The starting design was a 117-residue nanobody modeled against a VapC family toxin from a type II toxin-antitoxin system of Prosthecobacter sp.

Target sequence: MRVFLDTNILLDVLEQRAPHDADSLNVLQCCGTRGHQVFMAWHSLANVFYIYGLKAGEATARKALQELLQVVTIATVGHEQALRAFTLGFTDLEDALQTVSAESCSAQCIITRNGPDFAASPVPVLTPVEFLLQYP

Starting nanobody: QVQLVESGGGLVQAGDSLRLSCAASGRDMILYHIGWFRQAPGKERERVASILWLTGDTDYADSVKGRFTISRDNAKRTLYLQMNTLKPEDTAVYYCAAEDYEGYYYWGQGTQVTVSS

Predicted complex (target, then binder):
């Protein structure tokens, strides 16, 4: 299946954000084992680099992101997806941008710990635990 | 889907150093905690050190802190265990290992380390 990751799922793994990091890492491992395609937003790359780089340093963040791109694919978006993001009724525009990115790669679900933040999403939303239970 | 091959074991004297290598392969290996376990004769296998490949974050058993260093080389896909100030009680078969999300371990074949007094 095609699975889209919220930026915070990536940060859970990279920053080892206890107690959530184990479940977020298990989603990535499960997808690799089951042959699911995993996607992230283009703008998440920049956000992760900035946030993780503050904690671990830029050289470390750059190396980790290069490795991550071997197992996660950037969803392709353009001007029309950006315009659509403003129509979805999200409080947080960044979450709308992630949602249109998930639509653009035909993702069957968005994985996030913050389900209420994605209430306006037309793409189904699962927590890491919900995903692992529903798609073992 | 992770394959692991150890090398670098041998016979050394107490106080000596030795470096173990583990060649790791598999597309998804970067998502794993990969590390070293050891098993002395008549004892259970015990964790020595581990690293999350993606981030480089490490963890060590108390018995080896300050003496052993785990590292990895991304380009070579190789895990290292630098063992300094070796003691006879470090004598064991050393295994490279990775644990998947289902609780399965991928094990190497092991490499013998013998420390004589």
């Amino acid at each position: 299946m095609r699975v889209f990751l919220d930026t915070n799922i990536l940060l859970d793994v990279l920053e080892q954000r206890a107690p959530h990091d184990a479940d977020s890492l298990n989603v990535l491992q499960c997808c690799g084992t089951r042959g699911h395609q995993v996607f992230m937003a283009w703008h998440s790359l920049a956000n992760v680099f900035y946030i993780y780089g503050l904690k671990a340093g830029e050289a470390t963040a750059r190396k980790a992101l290069q490795e991550l791109l071997q197992v996660v694919t950037i969803a392709t978006v353009g001007h029309e997806q950006a315009l659509r993001a403003f129509t979805l009724g999200f409080t947080d525009l960044e979450d709308a941008l992630q949602t249109v990115s998930a639509e653009s790669c035909s993702a069957q679900c968005i994985i996030t710990r913050n389900g209420p933040d994605f209430a306006a999403s037309p793409v189904p939303v699962l927590t890491p635990v919900e995903f692992l239970l529903q798609y073992p | 889907q992770v394959q692991l091959v150890e090398s670098g074991g041998g016979l050394v004297q107490a106080g000596d150093s030795l470096r173990l290598s583990c060649a790791a392969s598999g597309r998804d290996m970067i998502l794993y905690h990969i590390g070293w376990f050891r098993q002395a004769p008549g004892k259970e296998r015990e964790r020595v050190a581990s690293i999350l490949w993606l981030t480089g974050d490490t963890d060590y058993a108390d018995s080896v802190k300050g003496r052993f260093t785990i590292s990895r080389d991304n380009a070579k896909r190789t895990l290292y265990l630098q063992m300094n100030t070796l003691k006879p009680e470090d004598t064991a078969v050393y295994y490279c290992a990775a644990e998947d999300y289902e609780g399965y371990y991928y094990w190497g074949q092991g490499t013998q380390v013998t420390v004589s007094s």

All structures and binding effects were computed, and none was tested experimentally. Numbering is sequential along each chain, not by an antibody scheme.

The binder sat on a mostly helical surface. In CDR1, its I30 lay against target E67 and V71, and its L31 against target L28, Q29 and V71. In CDR2, its L54 met target L14, A64, E67 and L68. In CDR3, its Y101 covered target N26, Q29 and C30. Salt bridges joined binder R77 and E102 to target E67 and R34, respectively.

Round 1 swapped Y to N at position 32, in CDR1, and predicted engagement was impaired. The tyrosine had grazed target Q29 and T33, whereas the asparagine brushed target E67 in a different pose. The ring may have helped orient the binder despite its light contact.

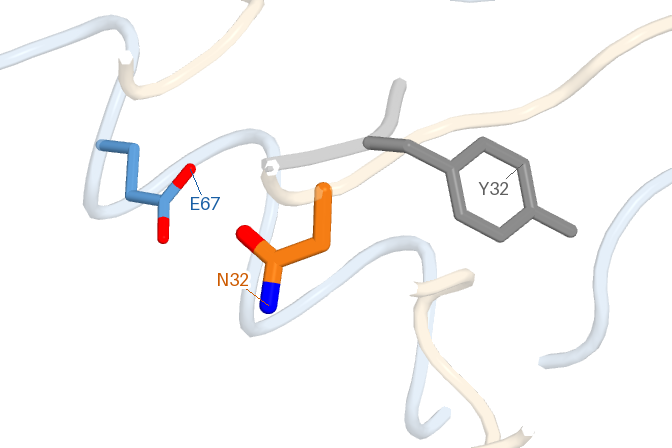
Y to N at position 32 near target E67, with the old binder laid onto the new pose, the old side chain gray, the new orange and target residues blue. In every panel, a dashed line is a polar contact in that particular model; the text goes by what most predictions agree on, which may be fewer bonds.

Round 2 tried D to R at position 57, in CDR2, and modeled binding strength seemed about level with the running best. Both side chains lay against target Q16 and hydrogen-bonded to it, so this neutral amide apparently accepted either charge. Binder N74 also gained a hydrogen bond to target E67, but the swap was not kept.

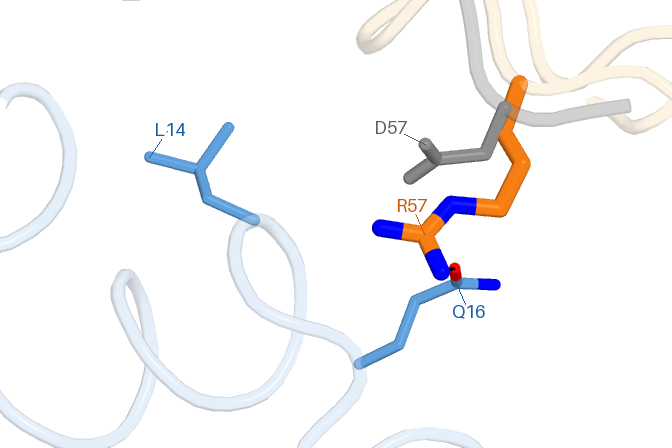
D to R at position 57, beside target L14 and Q16.

Round 3 paired T to M at position 55 in CDR2 with D to Q at position 100 in CDR3, and the predicted interface became far weaker. The threonine had rested on target L14, and the aspartate had skimmed target Q29. The variant could not be placed reliably, and neither swap could be singled out.

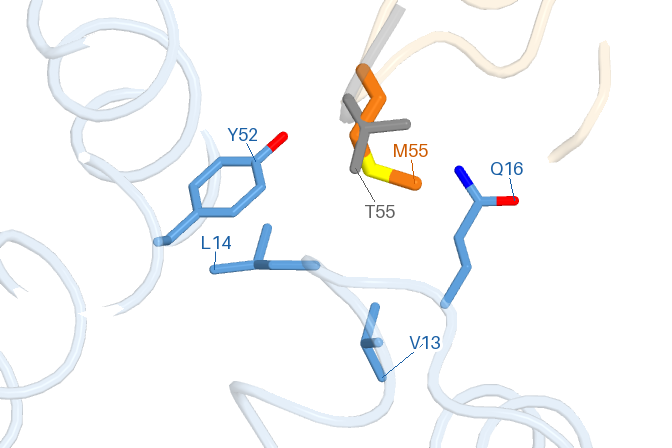
T to M at position 55, with target V13, L14, Q16 and Y52.

In round 4, with L to Q at position 52 in CDR2, predicted binding worsened. The leucine had lightly touched target V13 and L25, while glutamine brushed only the latter. A polar amide probably suited these hydrophobic neighbors less well, even though binder N74 gained a hydrogen bond to target E67.

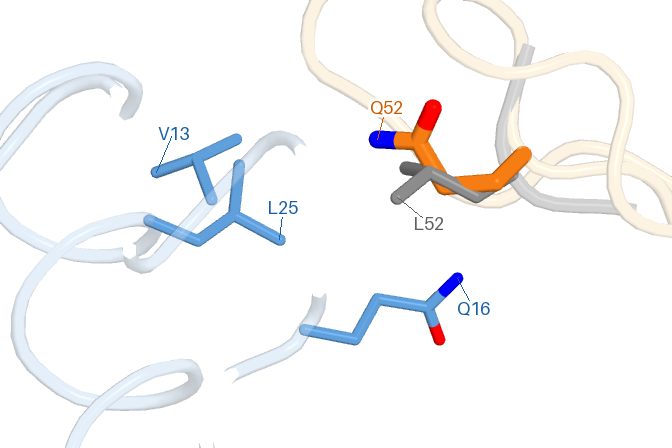
L to Q at position 52, with target V13, Q16 and L25.

Round 5, L to H at position 52, produced far looser computed binding than the running best. No dependable pose emerged to explain it. Together with the glutamine result, it suggested a preference for a nonpolar side chain near target V13 and L25.

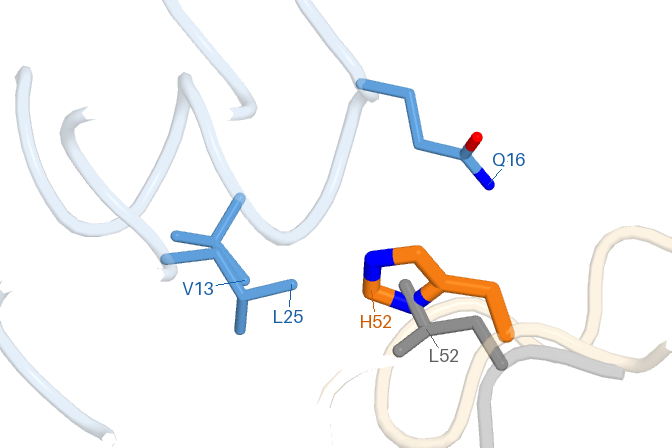
L to H at position 52, laid onto the earlier pose near target V13, Q16 and L25.

Round 6 combined D to W at position 28 in CDR1 with T to I at position 55, and predicted engagement was enhanced. Where the aspartate had met only target G32, the broad indole also reached target C31 and V71. The isoleucine kept target L14 and added Q16, while binder L31 shifted from target V71 to L25. Extra nonpolar surface plausibly helped, though credit could not be divided. Both swaps entered the running best.

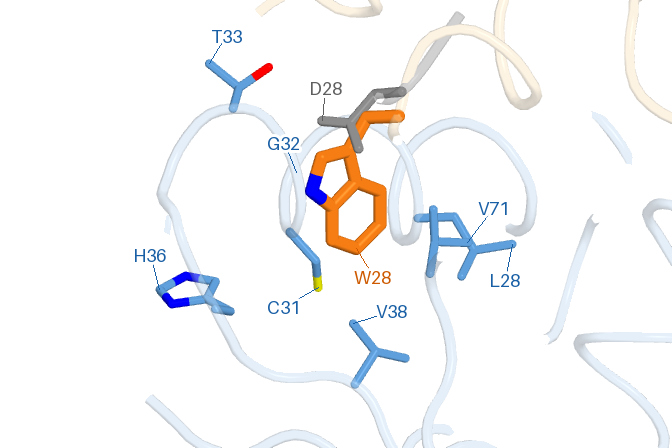
D to W at position 28, with target C31, G32 and V71 among its neighbors.

Round 7 tried W to N at position 28, and modeled binding strength seemed lower than for the running best. Asparagine hydrogen-bonded to the backbone of target G32 but gave up target C31 and V71. Covering this patch appeared to be worth more than the polar bond, and tryptophan stayed.

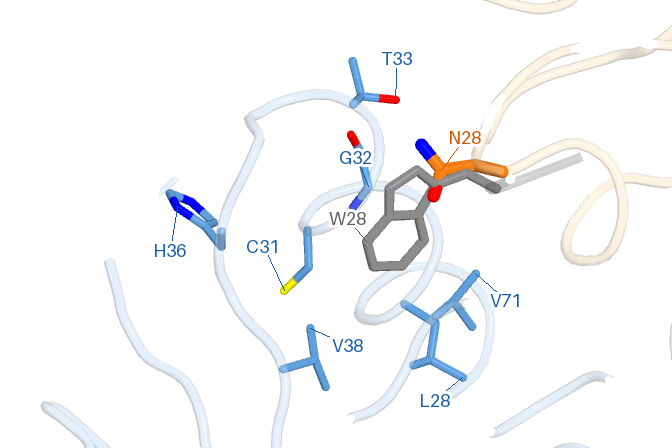
W to N at position 28, near target C31, G32 and V71.

Round 8 paired H to V at position 33 in CDR1 with L to H at position 54 in CDR2, and the predicted interface became much weaker. Binder H33 had only grazed target L25, whereas binder L54 had nestled against target L14, A64 and L68. A polar ring may have suited that hydrophobic patch poorly, but with both swaps present and no trustworthy pose, the cause stayed open.

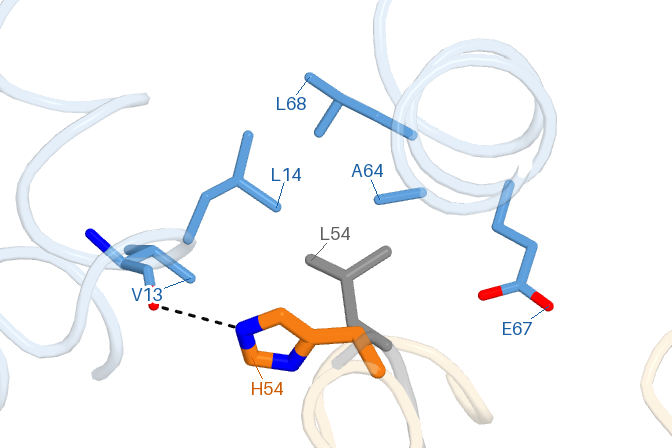
L to H at position 54, near target L14, A64, E67 and L68.

In round 9, with Y to L at position 101 in CDR3, computed binding worsened. Tyrosine had spanned target N26, Q29, C30 and L132. Leucine kept the backbone hydrogen bond to target Q29 but settled against target A22, L25 and N26, and binder E102 lost its salt bridge. The longer aromatic side chain seemed the better fit along this helix.

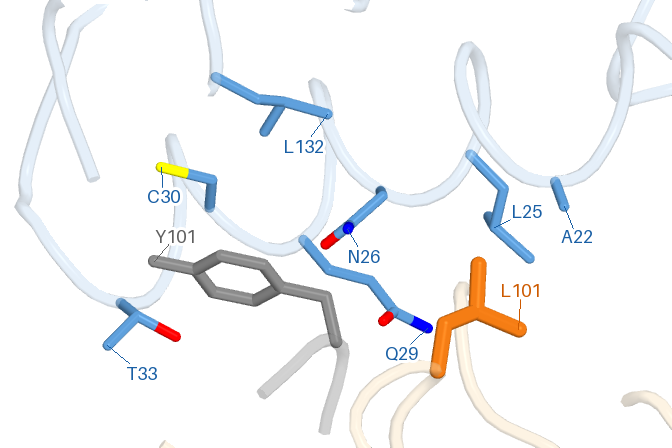
Y to L at position 101, near target A22, L25, N26, Q29, C30 and L132.

Round 10, R to Y at position 27 in CDR1, produced looser predicted binding than the running best. Arginine had hydrogen-bonded to the backbone of target Q70, while tyrosine merely skimmed target V71. Binder Y32 also lost its packing against target Q29. The stiffer ring probably could not reproduce arginine's reach.

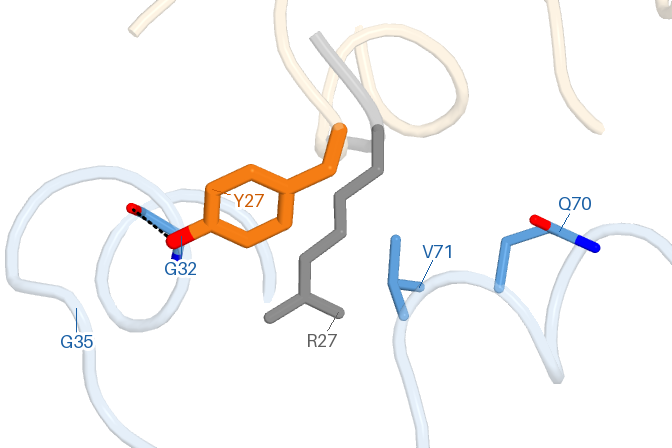
R to Y at position 27, with target G32, G35, Q70 and V71.

Round 11 swapped L to F at position 54, and modeled engagement was impaired. Phenylalanine kept target L14 and picked up V13, but left target A64 and L68. Hydrophobicity alone was apparently not enough, and leucine's smaller, branched shape may have fitted better.

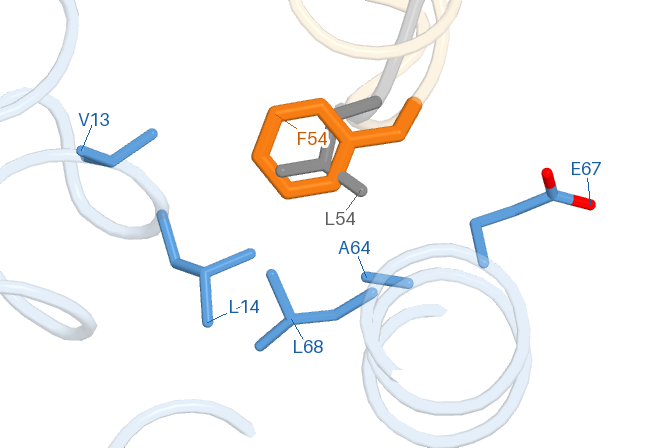
L to F at position 54, near target V13, L14, A64 and L68.

Round 12 combined Y to N at position 32 with E to D at position 102 in CDR3, and predicted binding strength seemed far lower than for the running best. The tyrosine had rested on target Q29, and the glutamate had paired with target R34. The variant had no credible pose. The asparagine had already fared poorly alone in the starting design, but the aspartate's share was unknown.

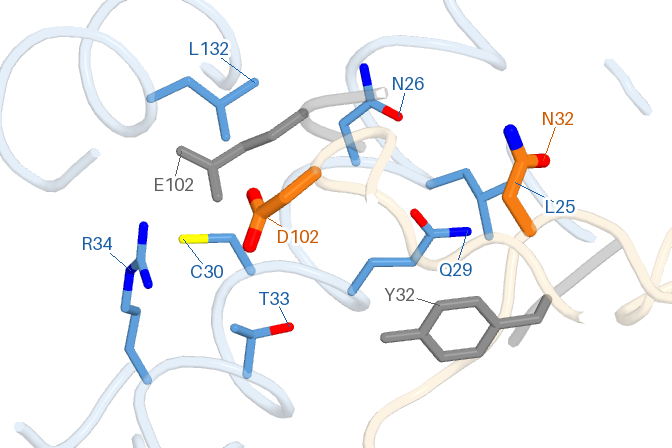
Y to N at position 32 and E to D at position 102, laid onto the earlier pose near target Q29, T33 and R34.

In round 13, under L to F at position 31 in CDR1, the computed interface became stronger. Phenylalanine retained target L25 and L28 and the backbone hydrogen bond to target Q29, and extended to target L68 and V71. The larger ring likely filled this hydrophobic site more completely. Elsewhere, binder Q1 gained contacts with target G32 and T33, and binder I30 left target V71. The swap was carried forward.

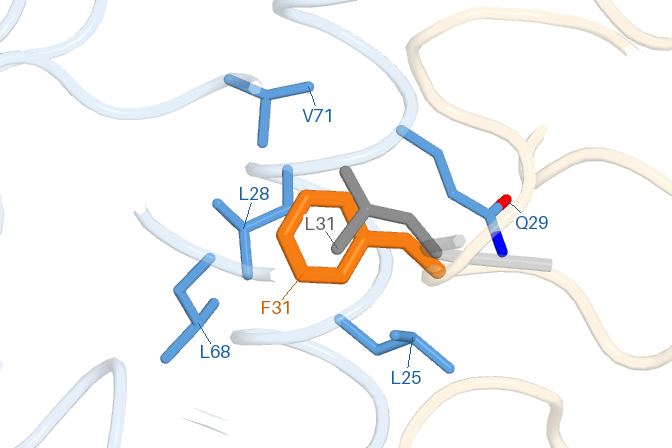
L to F at position 31, with target L25, L28, Q29, L68 and V71.

In round 14, with E to R at position 102, predicted binding improved. The salt bridge to target R34 gave way to neighboring positive charges, which would normally repel. Binder Y101 gained contact with target T33, while binder Q1 lost its packing on target G32 and T33. These contacts did not readily explain the gain. Arginine joined the running best.

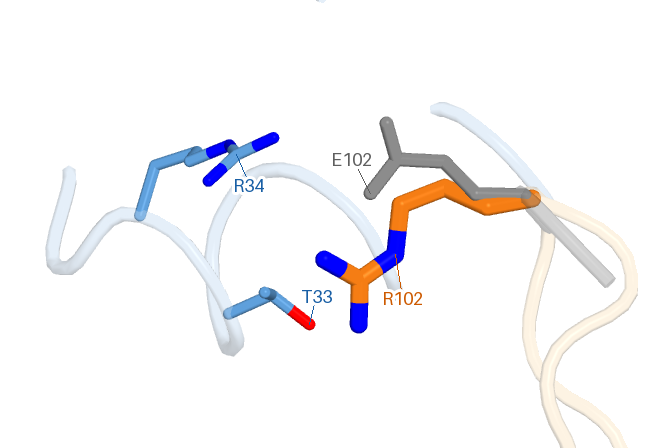
E to R at position 102, beside target T33 and R34.

Round 15, I to P at position 55, produced far looser modeled binding than the running best. Proline still touched target L14 and Q16, and binder R77 gained a hydrogen bond to target Q70, so the contacts did not account for the drop. Proline restricts the backbone and lacks an amide hydrogen, which may have strained CDR2.

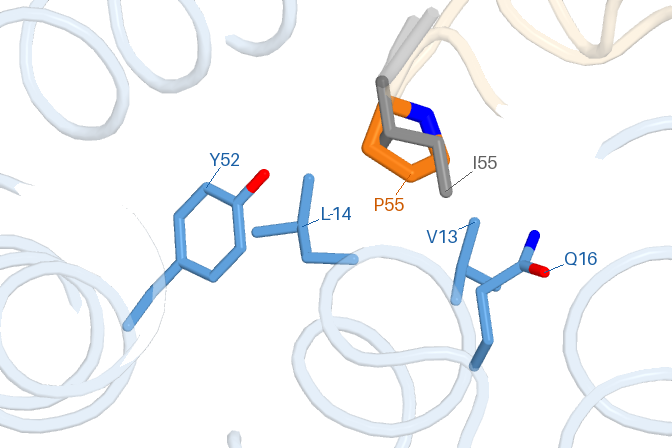
I to P at position 55, with target V13, L14, Q16 and Y52.

Round 16 swapped F to Y at position 31, and predicted engagement was severely impaired. Tyrosine kept most of phenylalanine's contacts but lost target L68. Binder L54 and D57 also lost packing on target A64 and Q16, respectively, although binder Y32 gained a hydrogen bond to target T33. The added hydroxyl was probably costly to bury among nonpolar side chains.

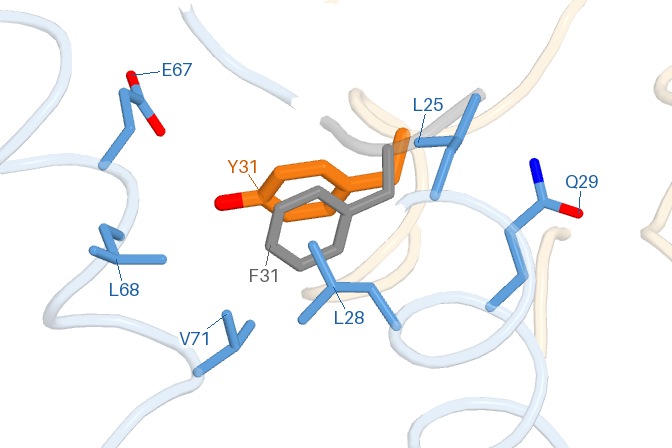
F to Y at position 31, near target L25, L28, Q29, L68 and V71.

The overall best was the round 14 design, with a confidently modeled interface and far better predicted binding than the start. It carried D to W at position 28, L to F at position 31, T to I at position 55 and E to R at position 102.

Final nanobody: QVQLVESGGGLVQAGDSLRLSCAASGRWMIFYHIGWFRQAPGKERERVASILWLIGDTDYADSVKGRFTISRDNAKRTLYLQMNTLKPEDTAVYYCAAEDYRGYYYWGQGTQVTVSS

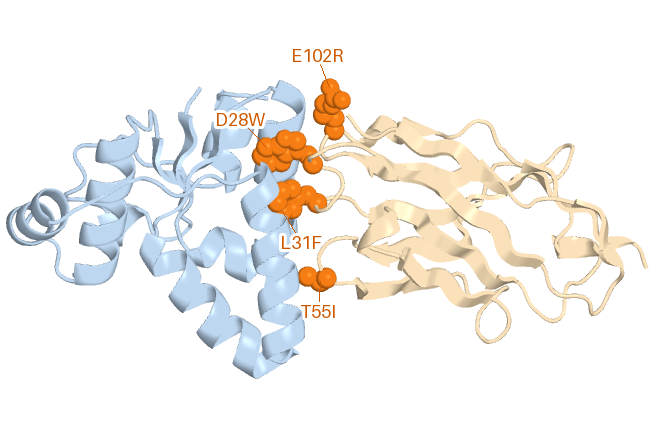
The final complex, with the target pale blue, the binder pale orange and the side chains that differ from the start as orange spheres.

Against this target, the predictions favored large nonpolar rings in CDR1: tryptophan at binder position 28 over target C31, G32 and V71, and phenylalanine at 31 among target L25, L28, L68 and V71. In CDR2 they favored aliphatic side chains, with leucine at 52 and 54 and isoleucine at 55, though isoleucine's benefit over threonine was never isolated. Around these, they favored arginine at 27 reaching the backbone of target Q70, and tyrosines at 32 and 101 against target Q29. Position 57 accepted aspartate or arginine as a partner for target Q16, and position 102 did better with arginine than glutamate for unclear reasons. The predictions argued against asparagine at 28 or 32, a hydroxyl on the ring at 31, polar residues at 52, phenylalanine at 54 and proline at 55.